Q: The target is a protein-tyrosine-phosphatase from Actinomycetota, possibly one domain of it.

Target sequence: MPRGRTELVATVCFLCTGNAARSVMARAMFADRSEGHRAVGAGTLVLEGLPMSQRTRTALAAHGLADPDHRSRQFGPDHVDVDLVVAMEPSHVAWIRRHHPEVAARTASLPRLVRDLPAPDVGDLAARVASLDLSSVEVGDWEEVVDPASGDQADFDECATTLNSLVDVLVALVGPGEG

Starting minibinder: MKEFIEEKAKNPEEVTEKDIKKILKFLLEAAINDNEEDIKMVLELLAKIMKVNKLIDADFISQIEAILGMKGGKRVDDEDSEDFIEFKKLIKKQ

Predicted structure:
């Protein structure tokens, strides 16, 4: 057993465009399951202060989750110190690289993190994230969590099901925080 | 507001992130005031922008949904608004 724990509680930021659908669902799922870590949400292009969309609320409720106090937030300077940014598609990663390059090395899509983030026994979270060279990787279409927004409630429910599975894996890969 | 909307409709591919936030703010004000004419005018611009400008993607639509759920100062717990249903038809005409 190593002397004292040096790993701090991580803040994980879930990022989509409007902070009204995918990032809201993913954040709520992560917050429900994570042991000892903090989850926040933000968007790349946001009119701040809006509640989540009605179809998002309904899809979350089907998984037994609610976040009635959610208000949309713009990703900005107060988010650049988070330990990990979890994007929903390649365009969100590109947006971070362009607008907030100081956090690009800690930004990847949810599908890429599920595929590539080494397990907790490899090292602490910061080291495992750094090993992925995230500011330089070539992003691809396989990294999209399918956006439900042009569809109907069934598309939101399907998106929530997909997010539910991916977030379960992410929680395991991030591992428990200091406790 | 009307002059700004008409100006941006001329070159929707050149609309910036700052412009989009202002357009959303106009939509929110129109929705809260239950100004149907202004709501439709702003939604037509947003649909036009979405067809040619990659700054707005489908995930962005959920903000529009949230705003339209506040029509007349009401909460977002109601069923889909007629305006949102019509907006979805506009963006599917591709």
């Amino acid at each position: 057993m190593p002397r004292g724990r040096t790993e701090l509680v991580a803040t994980v930021c879930f990022l989509c465009t409007g902070n009204a659908a995918r990032s809201v669902m993913a954040r709520a799922m992560f917050a429900d399951r994570s042991e000892g870590h903090r989850a926040v949400g933000a968007g790349t292009l946001v009119l701040e202060g809006l509640p989540m969309s009605q179809r998002t609320r309904t899809a979350l409720a089907a998984h037994g989750l609610a976040d009635p106090d959610h208000r949309s937030r713009q990703f900005g300077p107060d988010h650049v110190d988070v330990d990990l940014v979890v994007a929903m598609e390649p365009s969100h990663v590109a947006w971070i690289r362009r607008h907030h390059p100081e956090v690009a090395a800690r930004t990847a899509s949810l599908p890429r993190l599920v595929r590539d983030l080494p397990a907790p026994d490899v090292g602490d979270l910061a080291a495992r994230v750094a090993s992925l060279d995230l500011s330089s990787v070539e992003v691809g279409d396989w990294e999209e969590v399918v956006d439900p927004a042009s569809g109907d409630q069934a598309d939101f429910d399907e998106c929530a099901t997909t997010l539910n599975s991916l977030v379960d894996v992410l929680v395991a890969l991030v591992g428990p925080g200091e406790g | 507001m009307k002059e700004f909307i008409e100006e941006k409709a001329k070159n929707p591919e050149e609309v910036t992130e700052k412009d989009i936030k202002k357009i959303l703010k106009f939509l929110l004000e129109a929705a809260i005031n239950d100004n149907e004419e202004d709501i439709k005018m702003v939604l037509e611009l947003l649909a036009k922008i979405m067809k040619v400008n990659k700054l707005i993607d489908a995930d962005f639509i959920s903000q529009i949904e949230a705003i339209l759920g506040m029509k007349g100062g009401k909460r977002v717990d109601d069923e889909d608004s007629e305006d949102f249903i019509e907006f979805k038809k506009l963006i599917k005409k591709q």

A: All structures and binding changes here are computed, not measured, and reflect how a prediction model judges each variant's interface.

Q: Round 1 swaps E65Y, M70R and F84E into the starting binder. What happens?

A: Computed binding goes down sharply, and the model cannot place the binder reliably. Originally, binder Glu65 in helix 4 hydrogen-bonds to target Ser53 and forms a salt bridge with target Arg55, against which binder Phe84 also rests. Tyrosine cannot supply that charge, though any of the swaps may contribute.

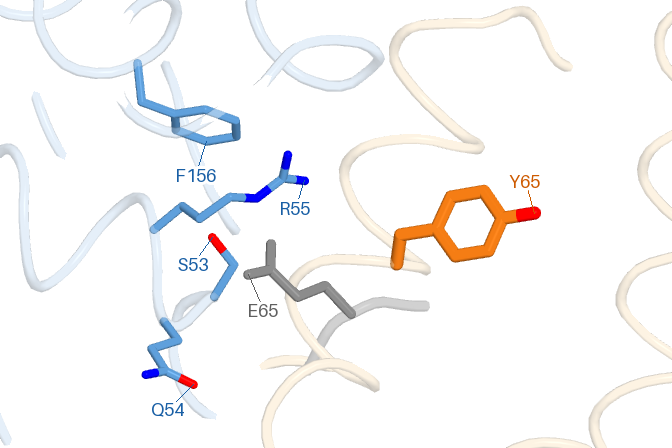
E65Y laid onto the earlier pose near target Ser53 and Arg55, with the old side chain gray, the new one orange and target residues blue. Here and below, any dashes link polar atoms that lie close in one sampled model; the text goes by what most predictions agree on, which may be fewer bonds.

Q: What about F60M and A66G in round 2?

A: They come out far behind in the prediction. Binder Met60 keeps phenylalanine's contact with target Leu45 and adds Thr17, while Gly66 gives up alanine's faint contact with target Pro51 to Ser53. Glycine may also loosen helix 4.

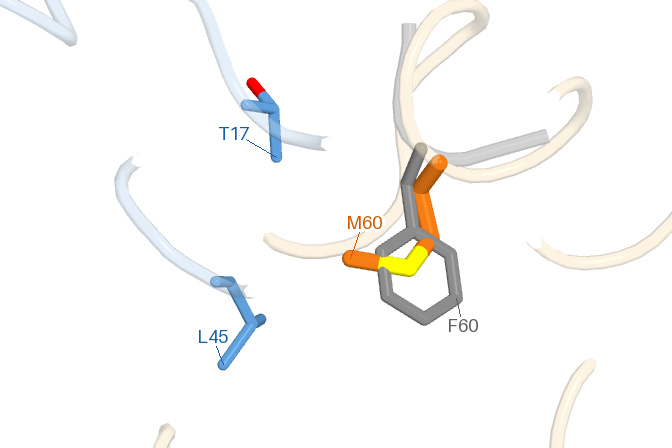
F60M beside target Thr17 and Leu45.

Q: Round 3 tries L28V and F84N.

A: Predicted affinity decreases greatly. Binder Val28 in helix 2 hardly reaches target Leu47, which leucine lay against, and binder Asn84 in helix 5 lets go of target Arg55. Both positions may need a longer nonpolar side chain.

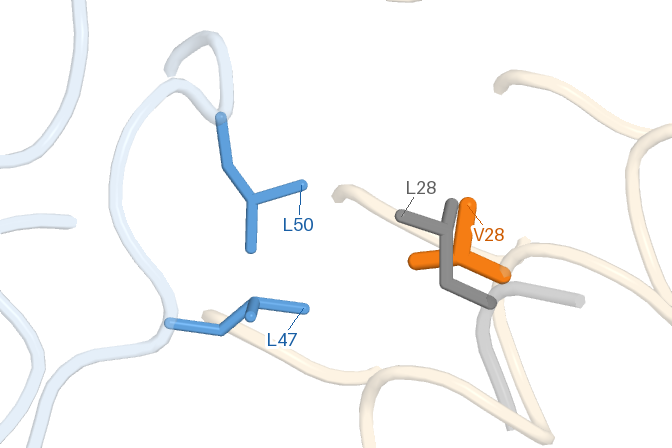
L28V beside target Leu47 and Leu50.

Q: And E17M with I61L in round 4?

A: The pair is predicted to weaken binding considerably. Binder Met17 still meets target Leu45 but cannot keep glutamate's hydrogen bond to target Trp95. Binder Leu61 only grazes target Ala149, where isoleucine sat snugly. Either loss could matter.

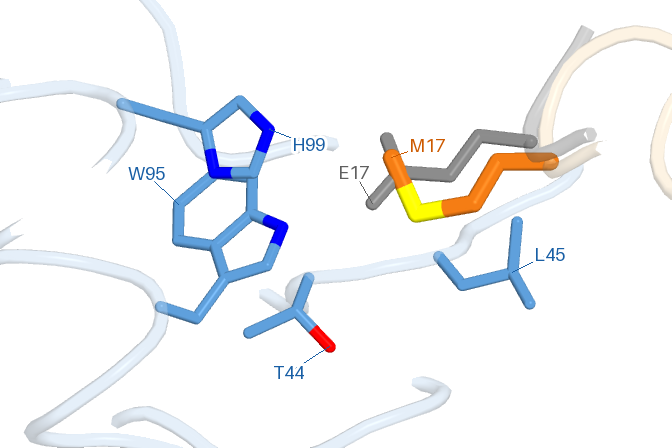
E17M beside target Leu45 and Trp95.

Q: Round 5 combines E17W, M70I and D77Y.

A: These are predicted to be very harmful, leaving no dependable pose. They remove the carboxylates that link binder Glu17 to target Trp95 and binder Asp77 to target Arg57, a plausible cause.

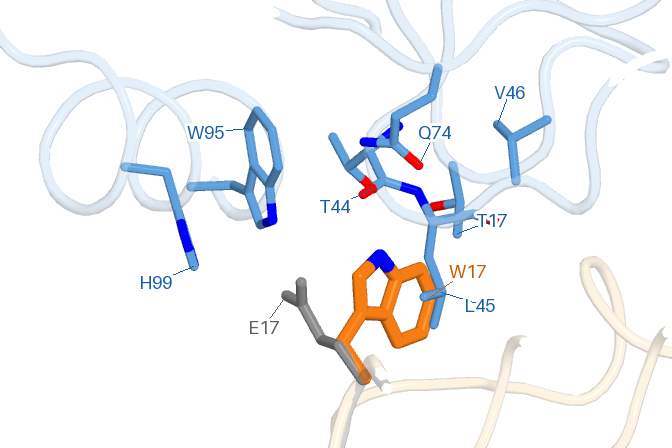
E17W laid onto the earlier pose near target Leu45 and Trp95.

Q: How do E17K, E65M and K92L fare in round 6?

A: Computed binding falls steeply, again without a settled pose. Lysine cannot accept target Trp95's hydrogen bond, and methionine cannot pair with target Arg55's charge. Binder Lys92 only skimmed target Ser150, so the lost glutamates are likelier explanations.

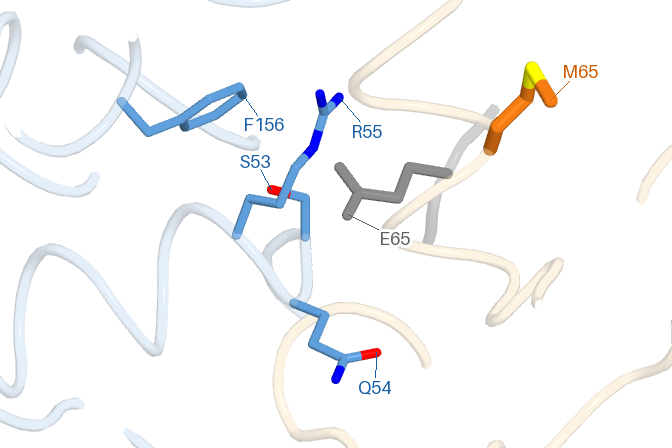
E65M laid onto the earlier pose near target Ser53 and Arg55.

Q: Round 7 brings D57K, F60M and V76K.

A: Predicted affinity is essentially unchanged. Binder Asp57, in a loop, hydrogen-bonded to target Thr17 but sat near the acidic target Glu89 and Asp147. Lysine loses both the bond and the repulsion, which may cancel out. Binder Lys76 stays peripheral, and Met60 again touches target Thr17 and Leu45. Its tolerance here casts suspicion on A66G in round 2.

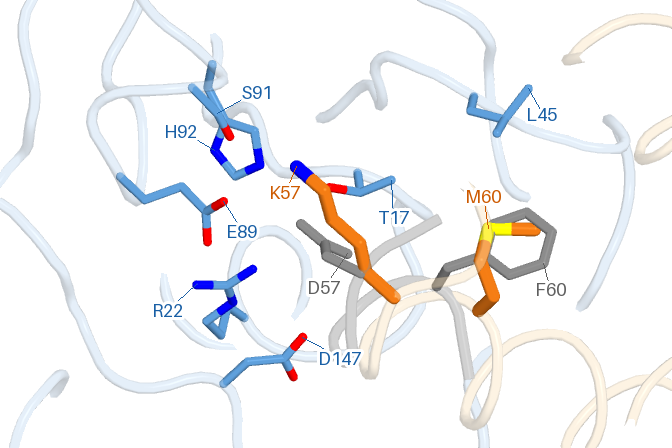
D57K and F60M near target Thr17, Leu45 and Glu89.

Q: What do E17W, S62Y and D78Y do in round 8?

A: They are predicted to weaken binding greatly. Binder Trp17 lies against target Trp95 without the hydrogen bond. Binder Tyr62 trades serine's contact with target Ala20 for Ser53, Arg55 and Phe156, and binder Tyr78 loses a backbone hydrogen bond to target Gln54. The added aromatic surface apparently does not repay the lost fit.

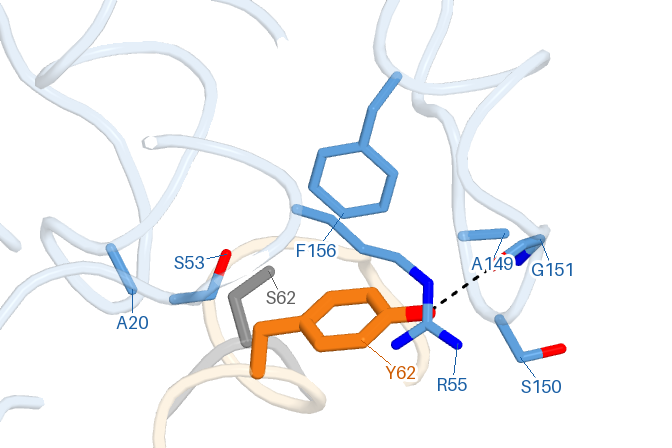
S62Y among target Ala20, Ser53, Arg55 and Phe156.

Q: Round 9 makes K21L, D59S and Q63L.

A: The variant comes out far behind in the prediction, with no trustworthy pose. Binder Asp59 bonded to target Arg22 and the Thr17 backbone beside Cys16, binder Gln63 to the backbone of target Leu45 and Leu47, and binder Lys21 to target Gln74. Leucines cannot make those hydrogen bonds and serine lacks the charge, so several likely anchors go at once.

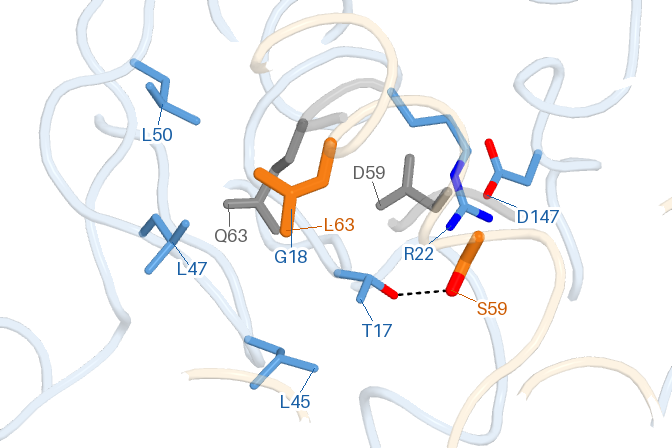
D59S and Q63L near target Thr17, Arg22, Leu45 and Leu47.

Q: And A58G with K88Y in round 10?

A: They are predicted to be harmless, with no clear gain. Binder Gly58 replaces alanine's contacts at target Asp147 and Ala149 with a backbone hydrogen bond to Asp147. Binder Tyr88 removes a positive charge near target Arg55 and bonds to the backbone of target Ala149 and Ser150 instead of Gly151. The trades seem to balance.

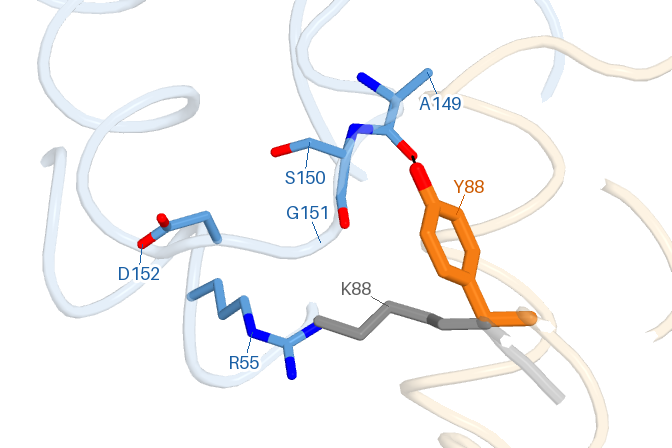
K88Y near target Arg55, Ala149, Ser150 and Gly151.

Q: Round 11 tries A58I, F60M and D77E.

A: Predicted affinity increases, and this becomes the current lead. Binder Ile58 settles against target Ala21, Arg22 and Phe156, which alanine did not contact. Binder Met60 stays on target Leu45, and binder Glu77 preserves the salt bridge to target Arg57. The new nonpolar packing at 58 is the likeliest reason, though it is not tested alone.

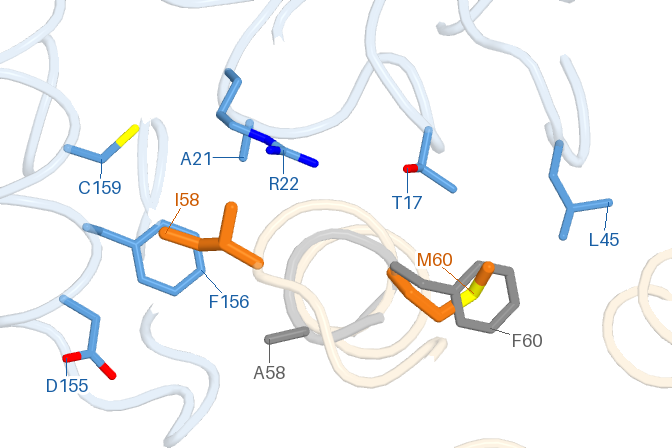
A58I and F60M near target Ala21, Arg22, Leu45 and Phe156, with the old binder laid onto the new pose.

Q: Round 12 adds D59T, I61E and E65Q to the current lead.

A: Computed binding goes down a long way. Binder Thr59 touches only target Thr17, losing the Arg22 salt bridge. Binder Gln65 still meets target Arg55 but loses that salt bridge and the hydrogen bonds. Binder Glu61 shifts from target Gly151 to Ala149 and the Ser150 backbone. Similar shape probably cannot replace charge at 59 and 65.

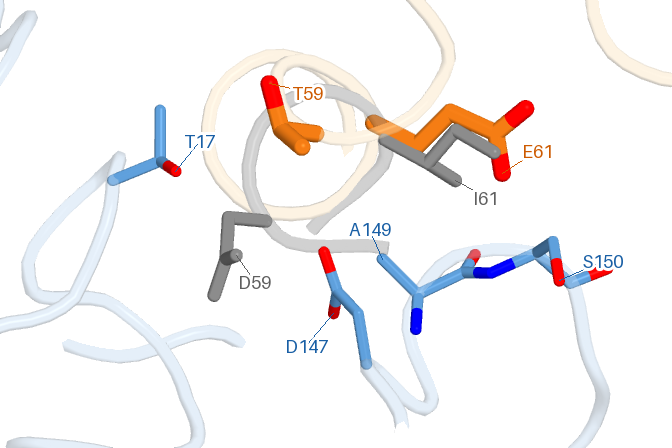
D59T and I61E near target Thr17, Ala149 and Ser150, with the old binder laid onto the new pose.

Q: What about S62A and E79S in round 13?

A: This pair comes out ahead in the prediction and becomes the current lead. Binder Ala62 stays against target Ala20 and Phe156 while giving up serine's hydrogen bonds to target Ala20, Ser53 and Thr56. A small nonpolar group may suit this spot better, since burying a hydroxyl has a cost. Binder position 79 makes no lasting contact either way, but an indirect effect remains possible.

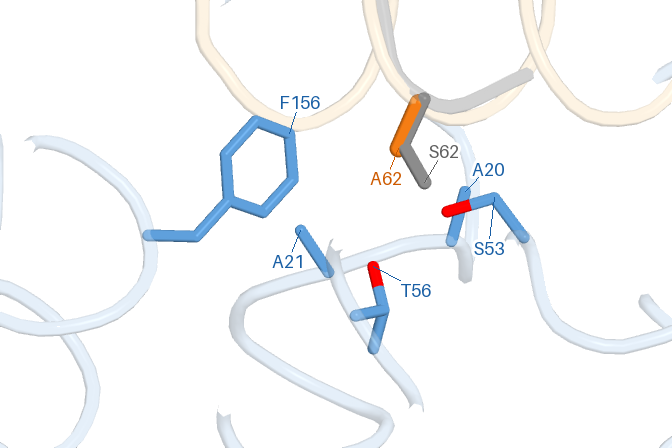
S62A among target Ala20, Ser53, Thr56 and Phe156.

Q: Round 14 combines V52A, I56S and D57R.

A: Computed binding holds about level, so the current lead stays. Binder Arg57 abandons aspartate's bonds to target Thr17 and Arg22 and engages Asp147 and Ala149. Binder Ser56 picks up target Thr17 and Arg22, perhaps compensating. Binder position 52 stays out of contact.

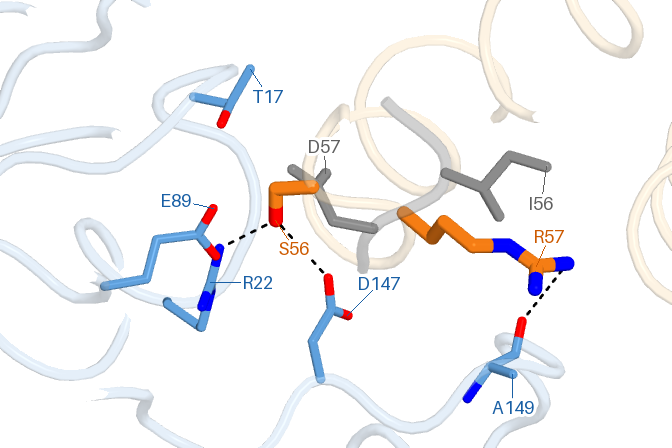
D57R and I56S near target Thr17, Arg22, Asp147 and Ala149.

Q: How do L24M and D78N fare in round 15?

A: Predicted affinity decreases sharply, and the pose becomes uncertain. In the current lead, binder Leu24 rests on target Leu47 and binder Asp78 hydrogen-bonds to target Gln54. Both replacements could in principle do the same, so the contacts do not explain so large a drop.

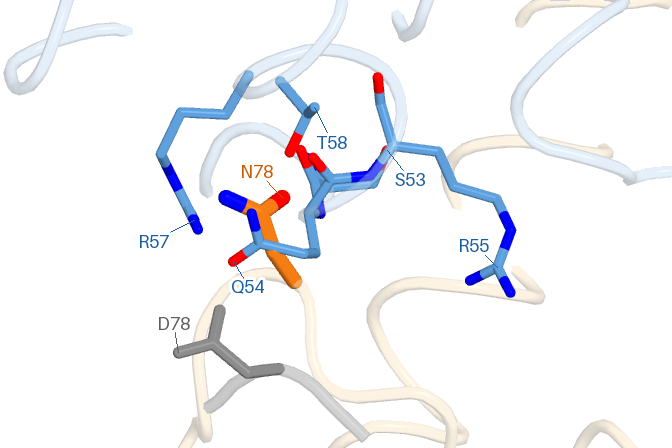
D78N laid onto the earlier pose near target Gln54 and Arg57.

Q: Round 16 makes A62F and E77Y.

A: These are predicted to be very harmful. Binder Phe62 leaves target Ala20 and spreads across Ala21, Ser53, Gly151 and Phe156, while binder Ile58 loses target Ala21, which suggests crowding. Binder Tyr77 touches target Arg57 but cannot form the salt bridge.

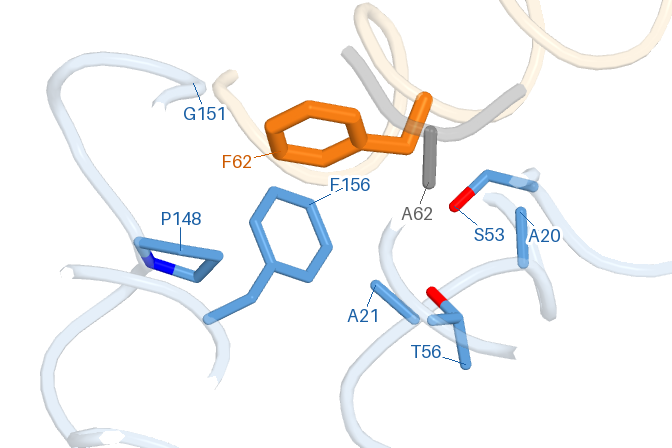
A62F among target Ala20, Ala21, Ser53 and Phe156.

Q: And I61V with M70Q in round 17?

A: The swaps are predicted to be harmless but bring no improvement. Binder Val61 only brushes target Ala149 and Gly151, and binder Gln70 keeps methionine's contact with target Pro51. Close packing at 61 therefore seems dispensable here.

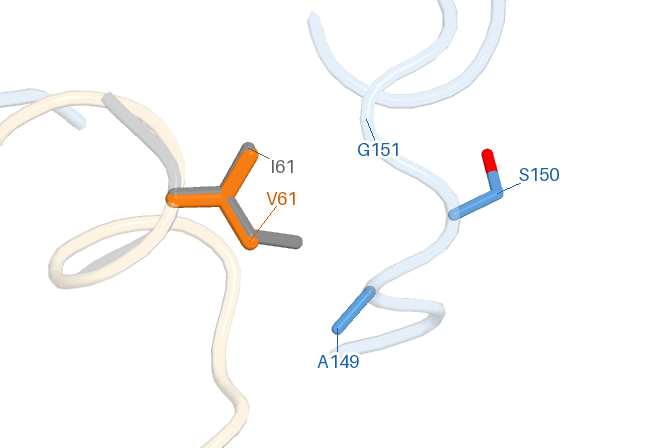
I61V beside target Ala149, Ser150 and Gly151.

Q: Which design is best overall?

A: The round 13 design, carrying A58I, F60M, S62A, D77E and E79S, comes out far ahead of the start in the prediction, with a confidently modelled interface.

Final binder: MKEFIEEKAKNPEEVTEKDIKKILKFLLEAAINDNEEDIKMVLELLAKIMKVNKLIDIDMIAQIEAILGMKGGKRVEDSDSEDFIEFKKLIKKQ

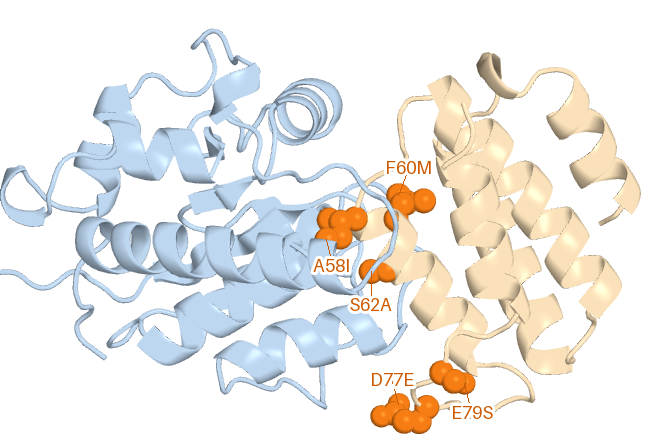
The final complex, with the target pale blue, the binder pale orange and side chains that differ from the start as orange spheres.

Q: What does this target want from a binder?

A: The swaps come in groups, so single-position lessons are inferences. The predictions favor acidic side chains facing the target's arginines: binder Asp59 at Arg22, Glu65 at Arg55, and aspartate or glutamate at 77 for Arg57. They also favor keeping the hydrogen bonds from binder Glu17 to target Trp95, Lys21 to target Gln74, Gln63 to the target's Leu45 and Leu47 backbone, and Asp78 to target Gln54.

For packing, they favor binder Ile58 and a small Ala62 by target Phe156, methionine or phenylalanine at 60 on target Leu45, leucines at 24 and 28 on target Leu47, and Phe84 on target Arg55. Binder positions 57 and 88 accept different chemistry, and 61 and 70 tolerate valine and glutamine respectively. The predictions argue against aromatic rings at 62, glycine at 66, shorter side chains at 28 and 84, and losing the negative charge at 17, 59, 65, 77 or 78.